A phenylalanine was the lone aromatic residue in the targeted patch of SdhE, an FAD assembly factor from Pseudomonadota. The rest of the patch comprised aliphatic, polar and charged side chains on helices, a short loop and the C-terminal tail. The binder was a 117-residue nanobody, numbered sequentially along its chain. Structures and changes in binding all came from a computer model judging predicted interfaces, and none was measured.

Target sequence: MTNNIEIRRRRLKYRTSHTGTKETDILLGSFVEVFIESLDESEIQDFEDLLSIGNDPLVFNWIVSRESAPKEFDTPLLKKIQNHVVERDIL

Starting nanobody: QVQLQESGGGLVQAGGSLRLSCAASGSTISDYIMGWYRQAPGKQRELVAVILNVNTNYADSVKGRFTISRDNAKNTVYLQMDSLRPEDTAVYYCNARDLRNLSLRYWGQGTQVTVSS

Here is the predicted structure of the unmutated complex.
């Protein structure tokens, strides 16, 4: 059974460049540019769940560790995003 | 926007320690990715350490010897430098990168650190 993983990747690329703020677009867009092809299905699911909250400022605050994410969103994927922000001099 | 003033530099013998401070004014440091950079004569400015809230990262050459930290109440970032070596000699700069506009970087004037052998 095909799970349409490539459709989900394209949707994530679009969603992460069309968030509610330019800064979230930059952080998530740069992460996606590097990692999207290497994310496994569970990581893609975690990413979709994170973005489906519909509160991009809240998600931004978790990404920059201004607030702790609730346990259901404190996933290895979120940790990967958080590390991306401090491990690279993003632009 | 934010103004940064470094202090704590000086002359120290190899193996010694220094603590640099970066006092920020005009904005709270919690709105910024804060970092320390250094520039030796004739070299490009290089990242030493960065802190964003609880997350930190270090250049490989300073891991285990340098510690970045912050005190939000004093609006100040610190660099504790232990086991100093002559190759750590440089002007050290505090940097703030605005989380609300990531293209904006603010720099302090720098503080000289000289490590004698």
């Amino acid at each position: 059974m095909t799970n349409n993983i490539e459709i989900r990747r394209r949707r994530l690329k679009y969603r992460t460049s069309h968030t509610g703020t330019k800064e979230t677009d930059i952080l998530l867009g740069s992460f996606v540019e590097v990692f999207i092809e290497s994310l496994d299905e569970s990581e893609i699911q975690d990413f979709e769940d994170l973005l489906s909250i519909g509160n991009d400022p809240l998600v931004f605050n978790w990404i920059v560790s201004r607030e702790s994410a609730p346990k259901e969103f404190d996933t290895p994927l979120l940790k990967k995003i958080q590390n991306h922000v401090v491990e690279r001099d993003i632009l | 926007q934010v103004q940064l003033q470094e202090s704590g530099g000086g002359l120290v013998q190899a193996g010694g320690s220094l603590r640099l401070s970066c006092a920020a004014s005009g904005s709270t440091i919690s709105d910024y990715i804060m970092g320390w950079y250094r520039q030796a004569p004739g070299k490009q400015r290089e990242l030493v350490a960065v802190i964003l809230n609880v997350n930190t990262n270090y250049a490989d050459s300073v891991k285990g010897r340098f510690t970045i930290s912050r005190d939000n109440a004093k609006n100040t970032v610190y660099l504790q430098m232990d086991s100093l070596r002559p190759e750590d000699t440089a002007v050290y700069y505090c940097n703030a990168r605005d989380l609300r506009n990531l293209s904006l970087r603010y720099w302090g004037q720098g503080t000289q650190v000289t490590v004698s052998s």

At the outset, the nanobody's CDR2 lay along SdhE's Val64, Ser65, Val86 and Glu87, while Asp31 in CDR1 paired with the target's Arg66. CDR3 reached both the target's tail and the helix bearing Glu23, Ile26 and Leu27. Each variant was made from the reference, the best design up to that point, and compared with it. Edits always name nanobody residues.

Arg97Gln/Leu99Asp, both in CDR3, weakened the modelled interaction. Arg97 had formed a salt bridge with the target's Asp89 and hydrogen bonds to the backbone of Ile90 and Leu91, while Leu99 had rested on Val64. The variant could not be placed reliably. Losing a positive charge by the acidic tail and putting a carboxylate against a hydrophobic residue were both plausible causes. The starting design remained the reference.

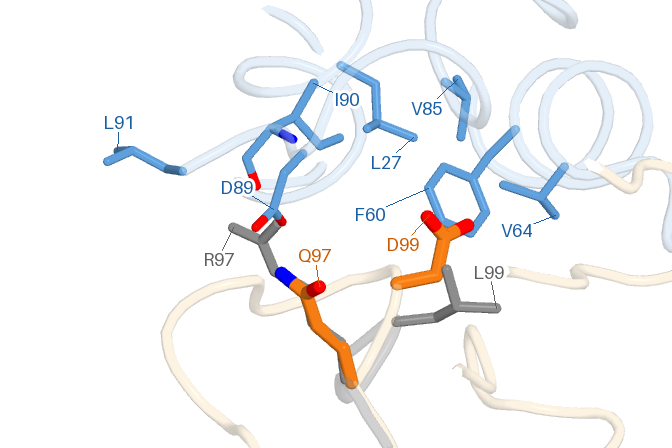
Arg97Gln/Leu99Asp laid onto the earlier pose near SdhE's Val64, Asp89, Ile90 and Leu91, with old side chains gray, new ones orange and target residues blue. These views use one predicted model apiece and draw its polar contacts as dashes; the description keeps to bonds found in a majority of the models.

With Arg100Leu/Leu102Gln, also in CDR3, the modelled interaction got stronger. Arg100 had only grazed the target's Glu23. Leu100 took over the packing on Glu23, Ile26 and Leu27 from Leu102, and its backbone hydrogen-bonded to Arg88, while Gln102 lay against Arg88 and Asp89. The pose shifted, bringing framework residues Tyr37 and Leu47 onto SdhE's Ile90 and breaking Asp31's salt bridge and Asn55's hydrogen bond to Ser65. The new arrangement apparently suited this largely hydrophobic surface, and the pair was carried forward.

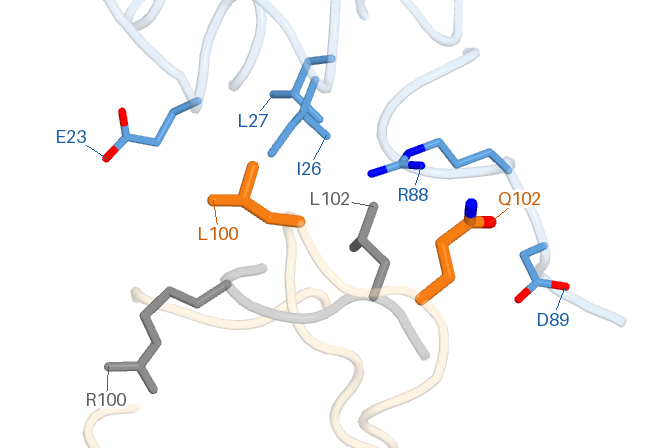
Arg100Leu/Leu102Gln, with the old binder laid onto the new pose, beside SdhE's Glu23, Ile26, Leu27, Arg88 and Asp89.

Asn57Lys/Leu99Val was expected to be a stronger binder. In CDR2, Asn57's hydrogen bond to the target's Glu87 gave way to packing and a salt bridge from the longer, positive lysine. Val99 kept Leu99's contact with Leu27 but not those with Val64 and Arg88, and the nanobody's Arg105 lost its salt bridge to Asp89. The new charge pair was the likelier source of the gain, though it was not tested alone. This became the reference.

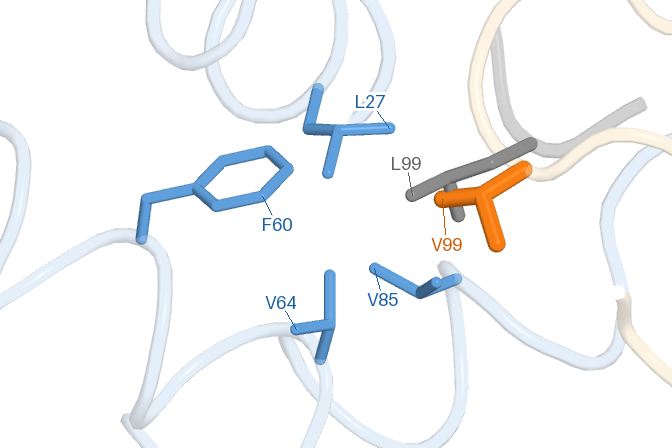
Leu99Val beside SdhE's Leu27, Phe60, Val64 and Val85.

The modelled interaction got much weaker with Val50Ile/Leu100Glu. Val50 in CDR2 had touched the target's Ile90, and Leu100 had nestled among Glu23, Ile26, Leu27 and Phe60. No dependable pose emerged. A glutamate there would bring its charge into a mostly nonpolar pocket beside another acid, which seemed more disruptive than the extra carbon at position 50. Neither edit was kept.

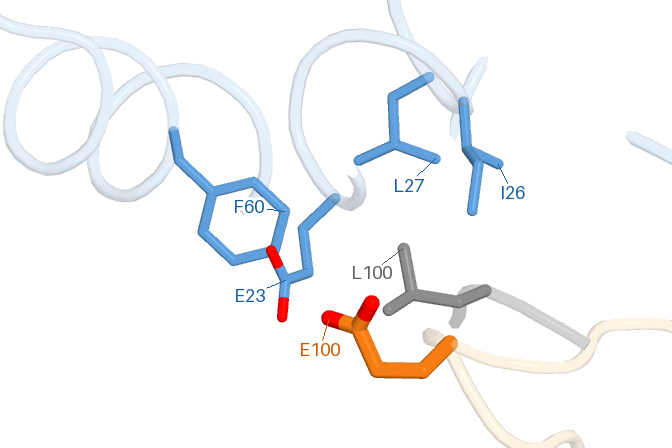
Leu100Glu laid onto the earlier pose among SdhE's Glu23, Ile26, Leu27 and Phe60.

Val54Phe/Val99Thr left the modelled interaction essentially unchanged. In CDR2, Val54 had touched the target's Ser65, whereas Phe54 spread from Ser65 to Ser68 and made a backbone-to-backbone hydrogen bond with Ser65. Thr99 traded packing on Leu27 for a backbone hydrogen bond to Arg88, and the nanobody's Val50 left Ile90. Wider coverage of a polar loop may simply have balanced the lost hydrophobic contacts. The reference stood.

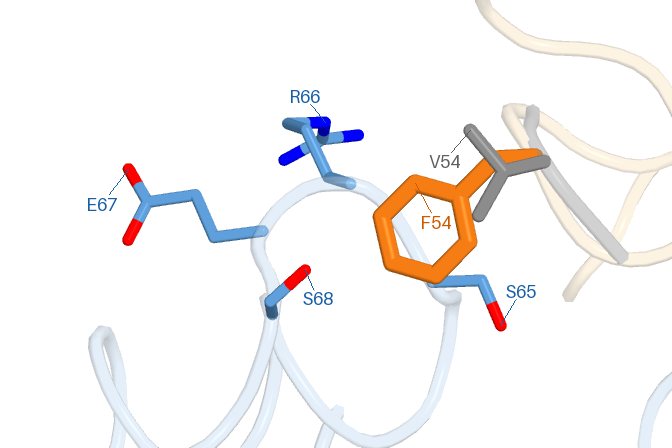
Val54Phe along SdhE's Ser65, Arg66, Glu67 and Ser68.

Lys57Asn/Gln102Arg was expected to be a weaker binder. Asn57 gave up lysine's salt bridge and merely brushed the target's Asn83, Val86 and Glu87. Arg102 lay on Arg88 and Asp89 as glutamine had, gaining a salt bridge to the aspartate but bringing its charge close to the arginine. The nanobody's Val50 also moved from Ile90 to Val86. An attraction offset by repulsion probably could not repay the loss at Glu87, and the variant was dropped.

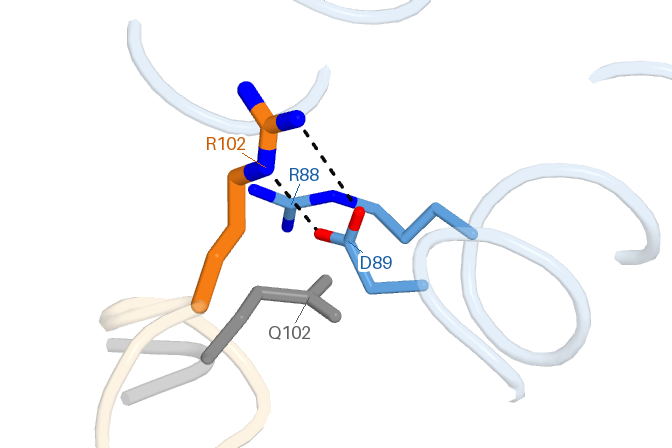
Gln102Arg beside SdhE's Arg88 and Asp89.

Leu100Arg/Gln102Leu made the modelled interaction far weaker. Restoring these two starting residues removed leucine from the target's Phe60 pocket and glutamine from Arg88 and Asp89, and no trustworthy pose remained. The same pair had been accommodated in the starting design, so its effect evidently depended on the residues now at 57 and 99. Arginine seemed a poor filler for the pocket, and the reference was retained.

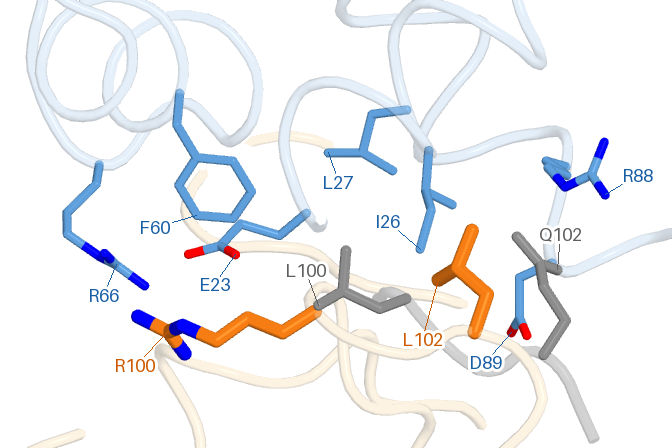
Leu100Arg/Gln102Leu near SdhE's Glu23, Ile26, Leu27, Phe60, Arg88 and Asp89.

Asn55Arg/Gln102Leu was expected to be a much weaker binder. Asn55 in CDR2 had hydrogen-bonded to the backbone of the target's Gln82, and Gln102 had leaned on Arg88 and Asp89. The variant found no convincing placement. A long, charged arginine may have fitted badly against the helix, but this result could not separate the two edits. Both were set aside.

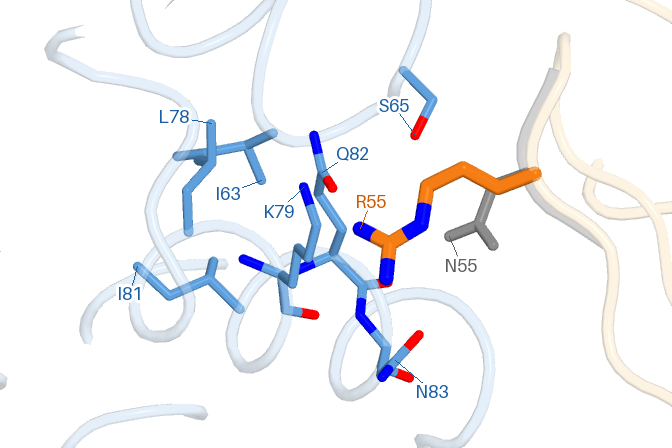
Asn55Arg laid onto the earlier pose near SdhE's Ile63, Ser65, Lys79, Gln82 and Asn83.

For the CDR2 pair Val50Thr/Asn53Ser, the modelled interaction was much weaker. Asn53 had hydrogen-bonded to the backbone of the target's Val64 and packed along Ser65 and Arg66, while Val50 had met Ile90. With no reliable pose, the explanation was conjecture: serine may have been too short for that bond, and threonine put a hydroxyl where a methyl had faced a nonpolar partner. The reference did not change.

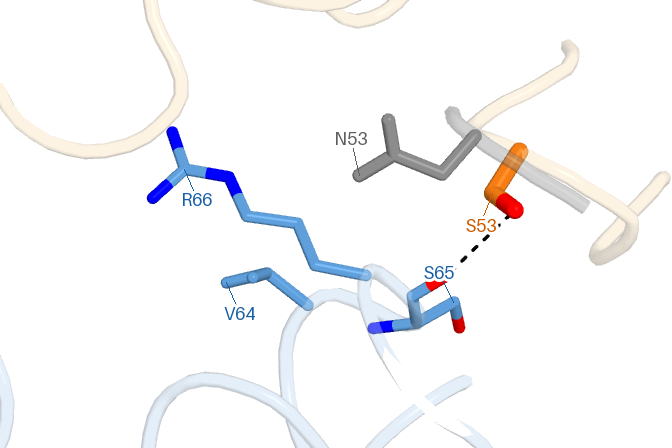
Asn53Ser beside SdhE's Val64, Ser65 and Arg66.

Val99Phe/Leu100Tyr sharply weakened the modelled interaction. Val99 had packed on the target's Leu27, and Leu100 had occupied the adjoining pocket. The new side chains could not be assigned contacts with confidence. Two neighbouring aromatic rings were perhaps too bulky for a surface that had accepted compact aliphatic groups. The pair was discarded.

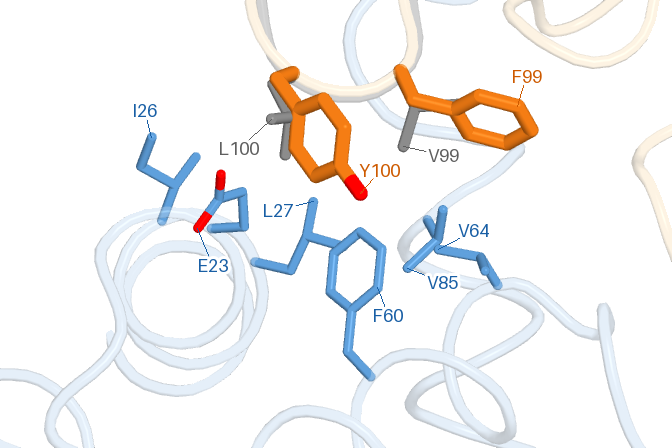
Val99Phe/Leu100Tyr laid onto the earlier pose near SdhE's Glu23, Ile26, Leu27, Phe60, Val64 and Val85.

Ile33Pro/Leu100Phe was expected to be a far weaker binder. Ile33 in CDR1 had made only glancing contact with the target's Val85 and Val86, whereas Leu100 had been well seated against Ile26, Leu27 and Phe60. The pose became uncertain. Phenylalanine preserved hydrophobicity but not shape, and proline could have distorted the nanobody's own backbone, so either might have been responsible. Neither was adopted.

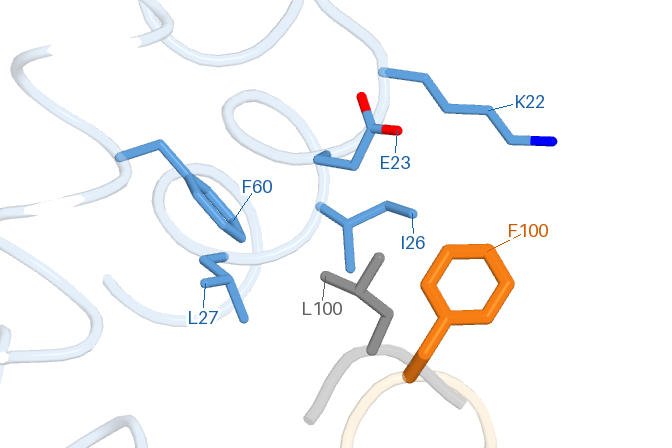
Leu100Phe laid onto the earlier pose among SdhE's Lys22, Glu23, Ile26, Leu27 and Phe60.

With Leu100Val/Arg105Gln, the modelled interaction got weaker. Val100 still touched the target's Glu23, Ile26 and Phe60 and made a backbone hydrogen bond to Arg88, but no longer reached Leu27. Arg105 in CDR3 had packed on Asp89 and hydrogen-bonded to its backbone, while Gln105 made no lasting contact. The nanobody's Tyr37 also let go of Ile90 and Leu91. A less completely filled pocket and a looser tail could both have contributed, and the reference stayed.

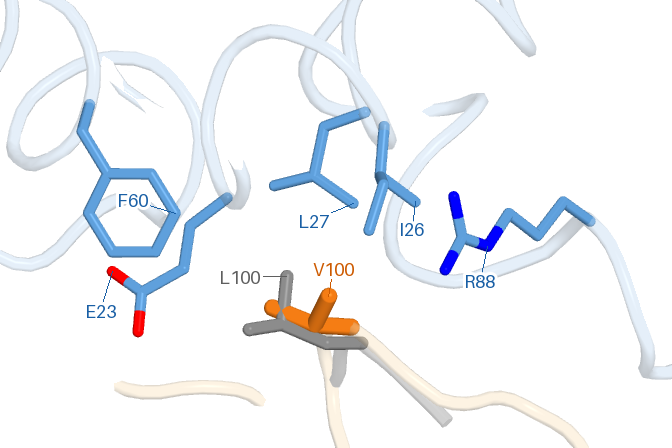
Leu100Val among SdhE's Glu23, Ile26, Leu27, Phe60 and Arg88.

Asn55Ile/Gln102Leu was expected to be a stronger binder. Ile55 exchanged asparagine's hydrogen bond for packing across the target's Ser65, Gln82 and Val86, while Leu102 kept glutamine's partners, Arg88 and Asp89. The backbones of the nanobody's Leu52 and Val54 gained hydrogen bonds to Ser65, and Arg105 recovered its salt bridge to Asp89, although Asn53 left Arg66.

This variant differed from Asn55Arg/Gln102Leu only at position 55, so isoleucine was clearly favored over arginine there, probably because it settled CDR2 against the target. Leucine at 102 was at least tolerated. Both edits entered the reference.

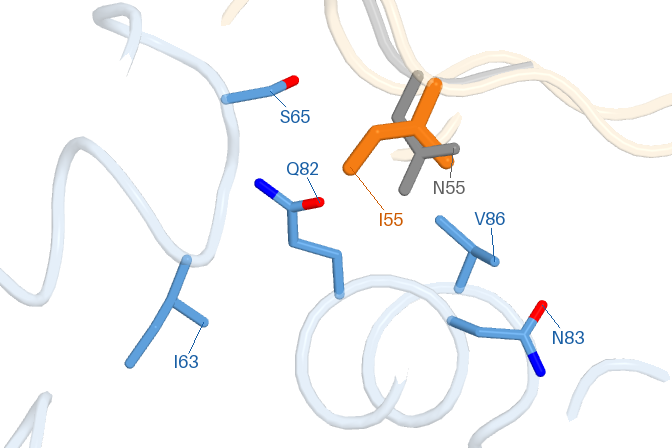
Asn55Ile beside SdhE's Ile63, Ser65, Gln82, Asn83 and Val86.

Leu52Phe/Leu100Met left the modelled interaction much weaker. Leu52 in CDR2 had packed on the target's Val64 and Val86, and Leu100 had filled the Phe60 pocket. Both replacements were hydrophobic, yet no credible pose was found. The broader ring and the flexible, unbranched methionine may each have matched their surfaces less closely than leucine. Both leucines were retained.

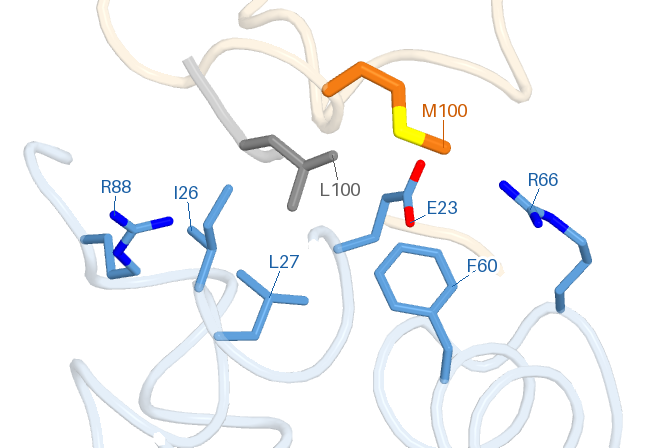
Leu100Met laid onto the earlier pose near SdhE's Glu23, Ile26, Leu27, Phe60 and Arg88.

Leu52Phe/Asn53Ser was expected to be a much weaker binder. Phe52 still packed on the target's Val64 and Val86, but lacked leucine's backbone hydrogen bond to Ser65. Ser53 lost asparagine's bond to the Val64 backbone and scarcely reached Ser65. The nanobody's Val54 and Ile55 also lost their contacts with Ser65, and Lys57 came off Ile90. Together the edits seemed to loosen CDR2 from the target's loop, and they were not kept.

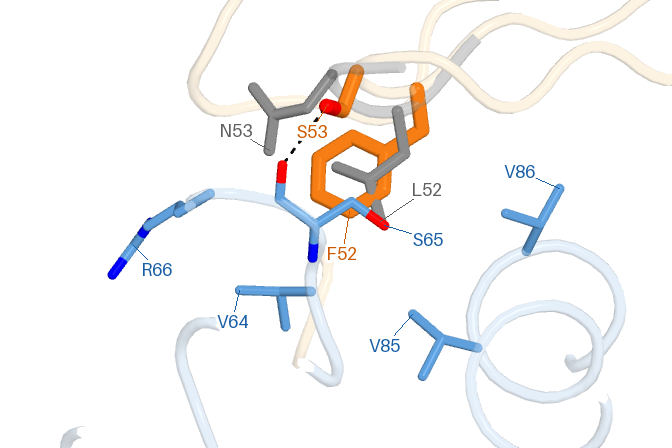
Leu52Phe/Asn53Ser near SdhE's Val64, Ser65, Arg66, Val85 and Val86.

The modelled interaction got far weaker with Ile33Tyr/Leu52Ile. Ile33 had skimmed the target's Val85 and Val86, next to where Leu52 met Val64 and Val86. The variant had no well-defined pose, so contacts could not explain the result. Tyrosine may have crowded the interface, or isoleucine's branch near the backbone may have disturbed CDR2. The reference held.

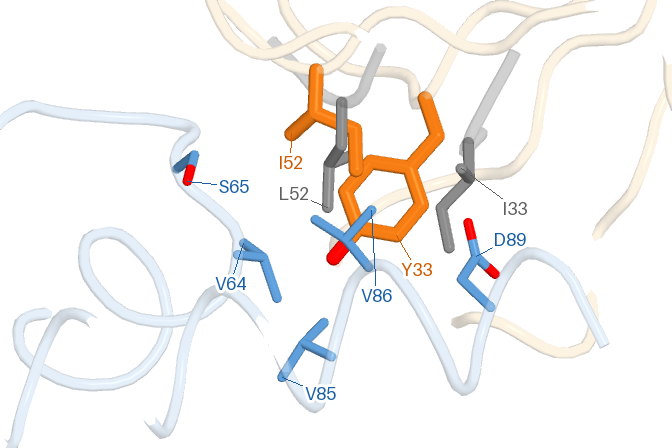
Ile33Tyr/Leu52Ile near SdhE's Val64, Ser65, Val85, Val86 and Asp89.

Ile55Arg/Val99Leu was expected to be a far weaker binder. Ile55 had packed on the target's Ser65, Gln82 and Val86, while Val99 in this reference had contributed a backbone hydrogen bond to Arg88. No pose could be trusted. Leucine at 99 had been accommodated in earlier designs, so suspicion fell mainly on arginine, which had already fared badly at 55. The variant was dropped.

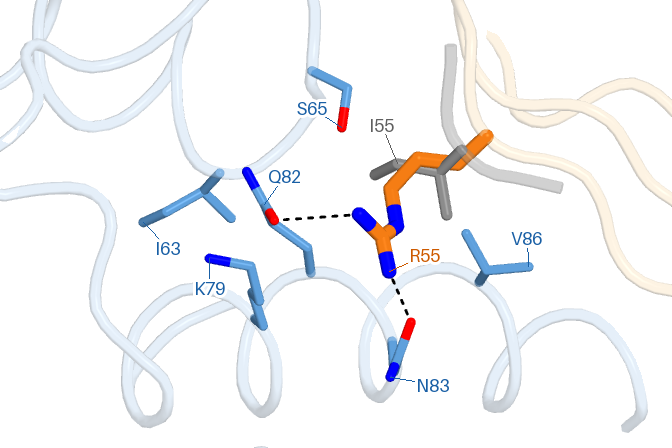
Ile55Arg near SdhE's Ile63, Ser65, Lys79, Gln82, Asn83 and Val86.

Asn53Tyr/Arg97Glu greatly weakened the modelled interaction. Asn53 had hydrogen-bonded to the target's Val64 backbone, and Arg97 to the backbone of Val86 and Arg88 while packing on Ile90. The variant could not be positioned with confidence. Tyrosine was unlikely to reproduce the small amide's geometry, and glutamate could not donate arginine's hydrogen bonds and brought negative charge toward an acidic tail. Neither edit was carried forward.

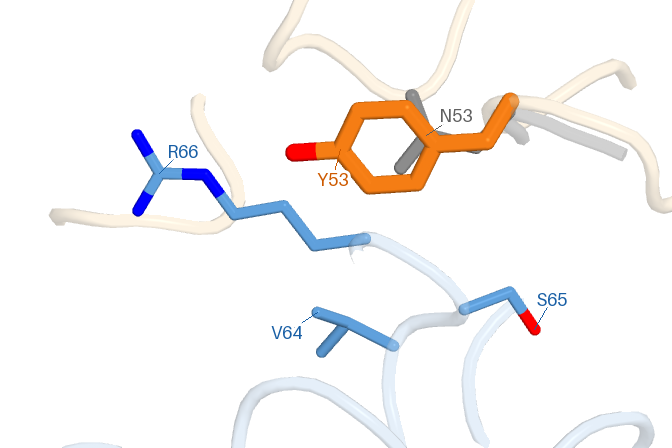
Asn53Tyr beside SdhE's Val64, Ser65 and Arg66.

The best design overall was the reference established by Asn55Ile/Gln102Leu. It differed from the start by Asn55Ile/Asn57Lys/Leu99Val/Arg100Leu, with position 102 back at leucine but now facing the target's tail. It was expected to be a far stronger binder than the starting nanobody, although its predicted interface was only moderately confident.

Final nanobody: QVQLQESGGGLVQAGGSLRLSCAASGSTISDYIMGWYRQAPGKQRELVAVILNVITKYADSVKGRFTISRDNAKNTVYLQMDSLRPEDTAVYYCNARDVLNLSLRYWGQGTQVTVSS

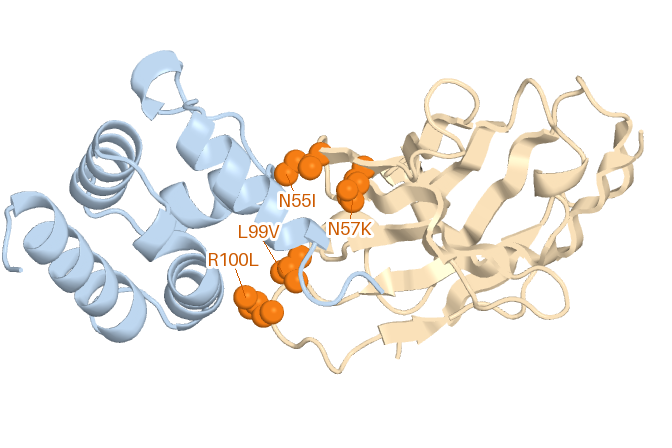
The whole final complex, with SdhE pale blue, the nanobody pale orange and the side chains that differ from the start as orange spheres.

Against SdhE, the predictions favored closely fitting aliphatic side chains: leucine at nanobody position 100 for the pocket of Glu23, Ile26, Leu27 and Phe60, leucine at 52 for Val64 and Val86, and isoleucine at 55 for Ser65, Gln82 and Val86. They favored asparagine at 53 for the target's Val64 backbone, with the nearby CDR2 backbone bonded to Ser65. Around the target's tail, they favored lysine at 57 for Glu87, arginine at 105 for Asp89 and arginine at 97 for the backbone, while the nanobody's Tyr37, Leu47 and Val50 held Ile90.

Positions 54, 99 and 102 accepted some variation. The changes to avoid were replacing Leu100, even with another hydrophobic residue, putting arginine at 55, altering Leu52 or Asn53, and removing the positive charges facing the tail. Because every variant carried two edits, these preferences were inferred largely from how pairs fared.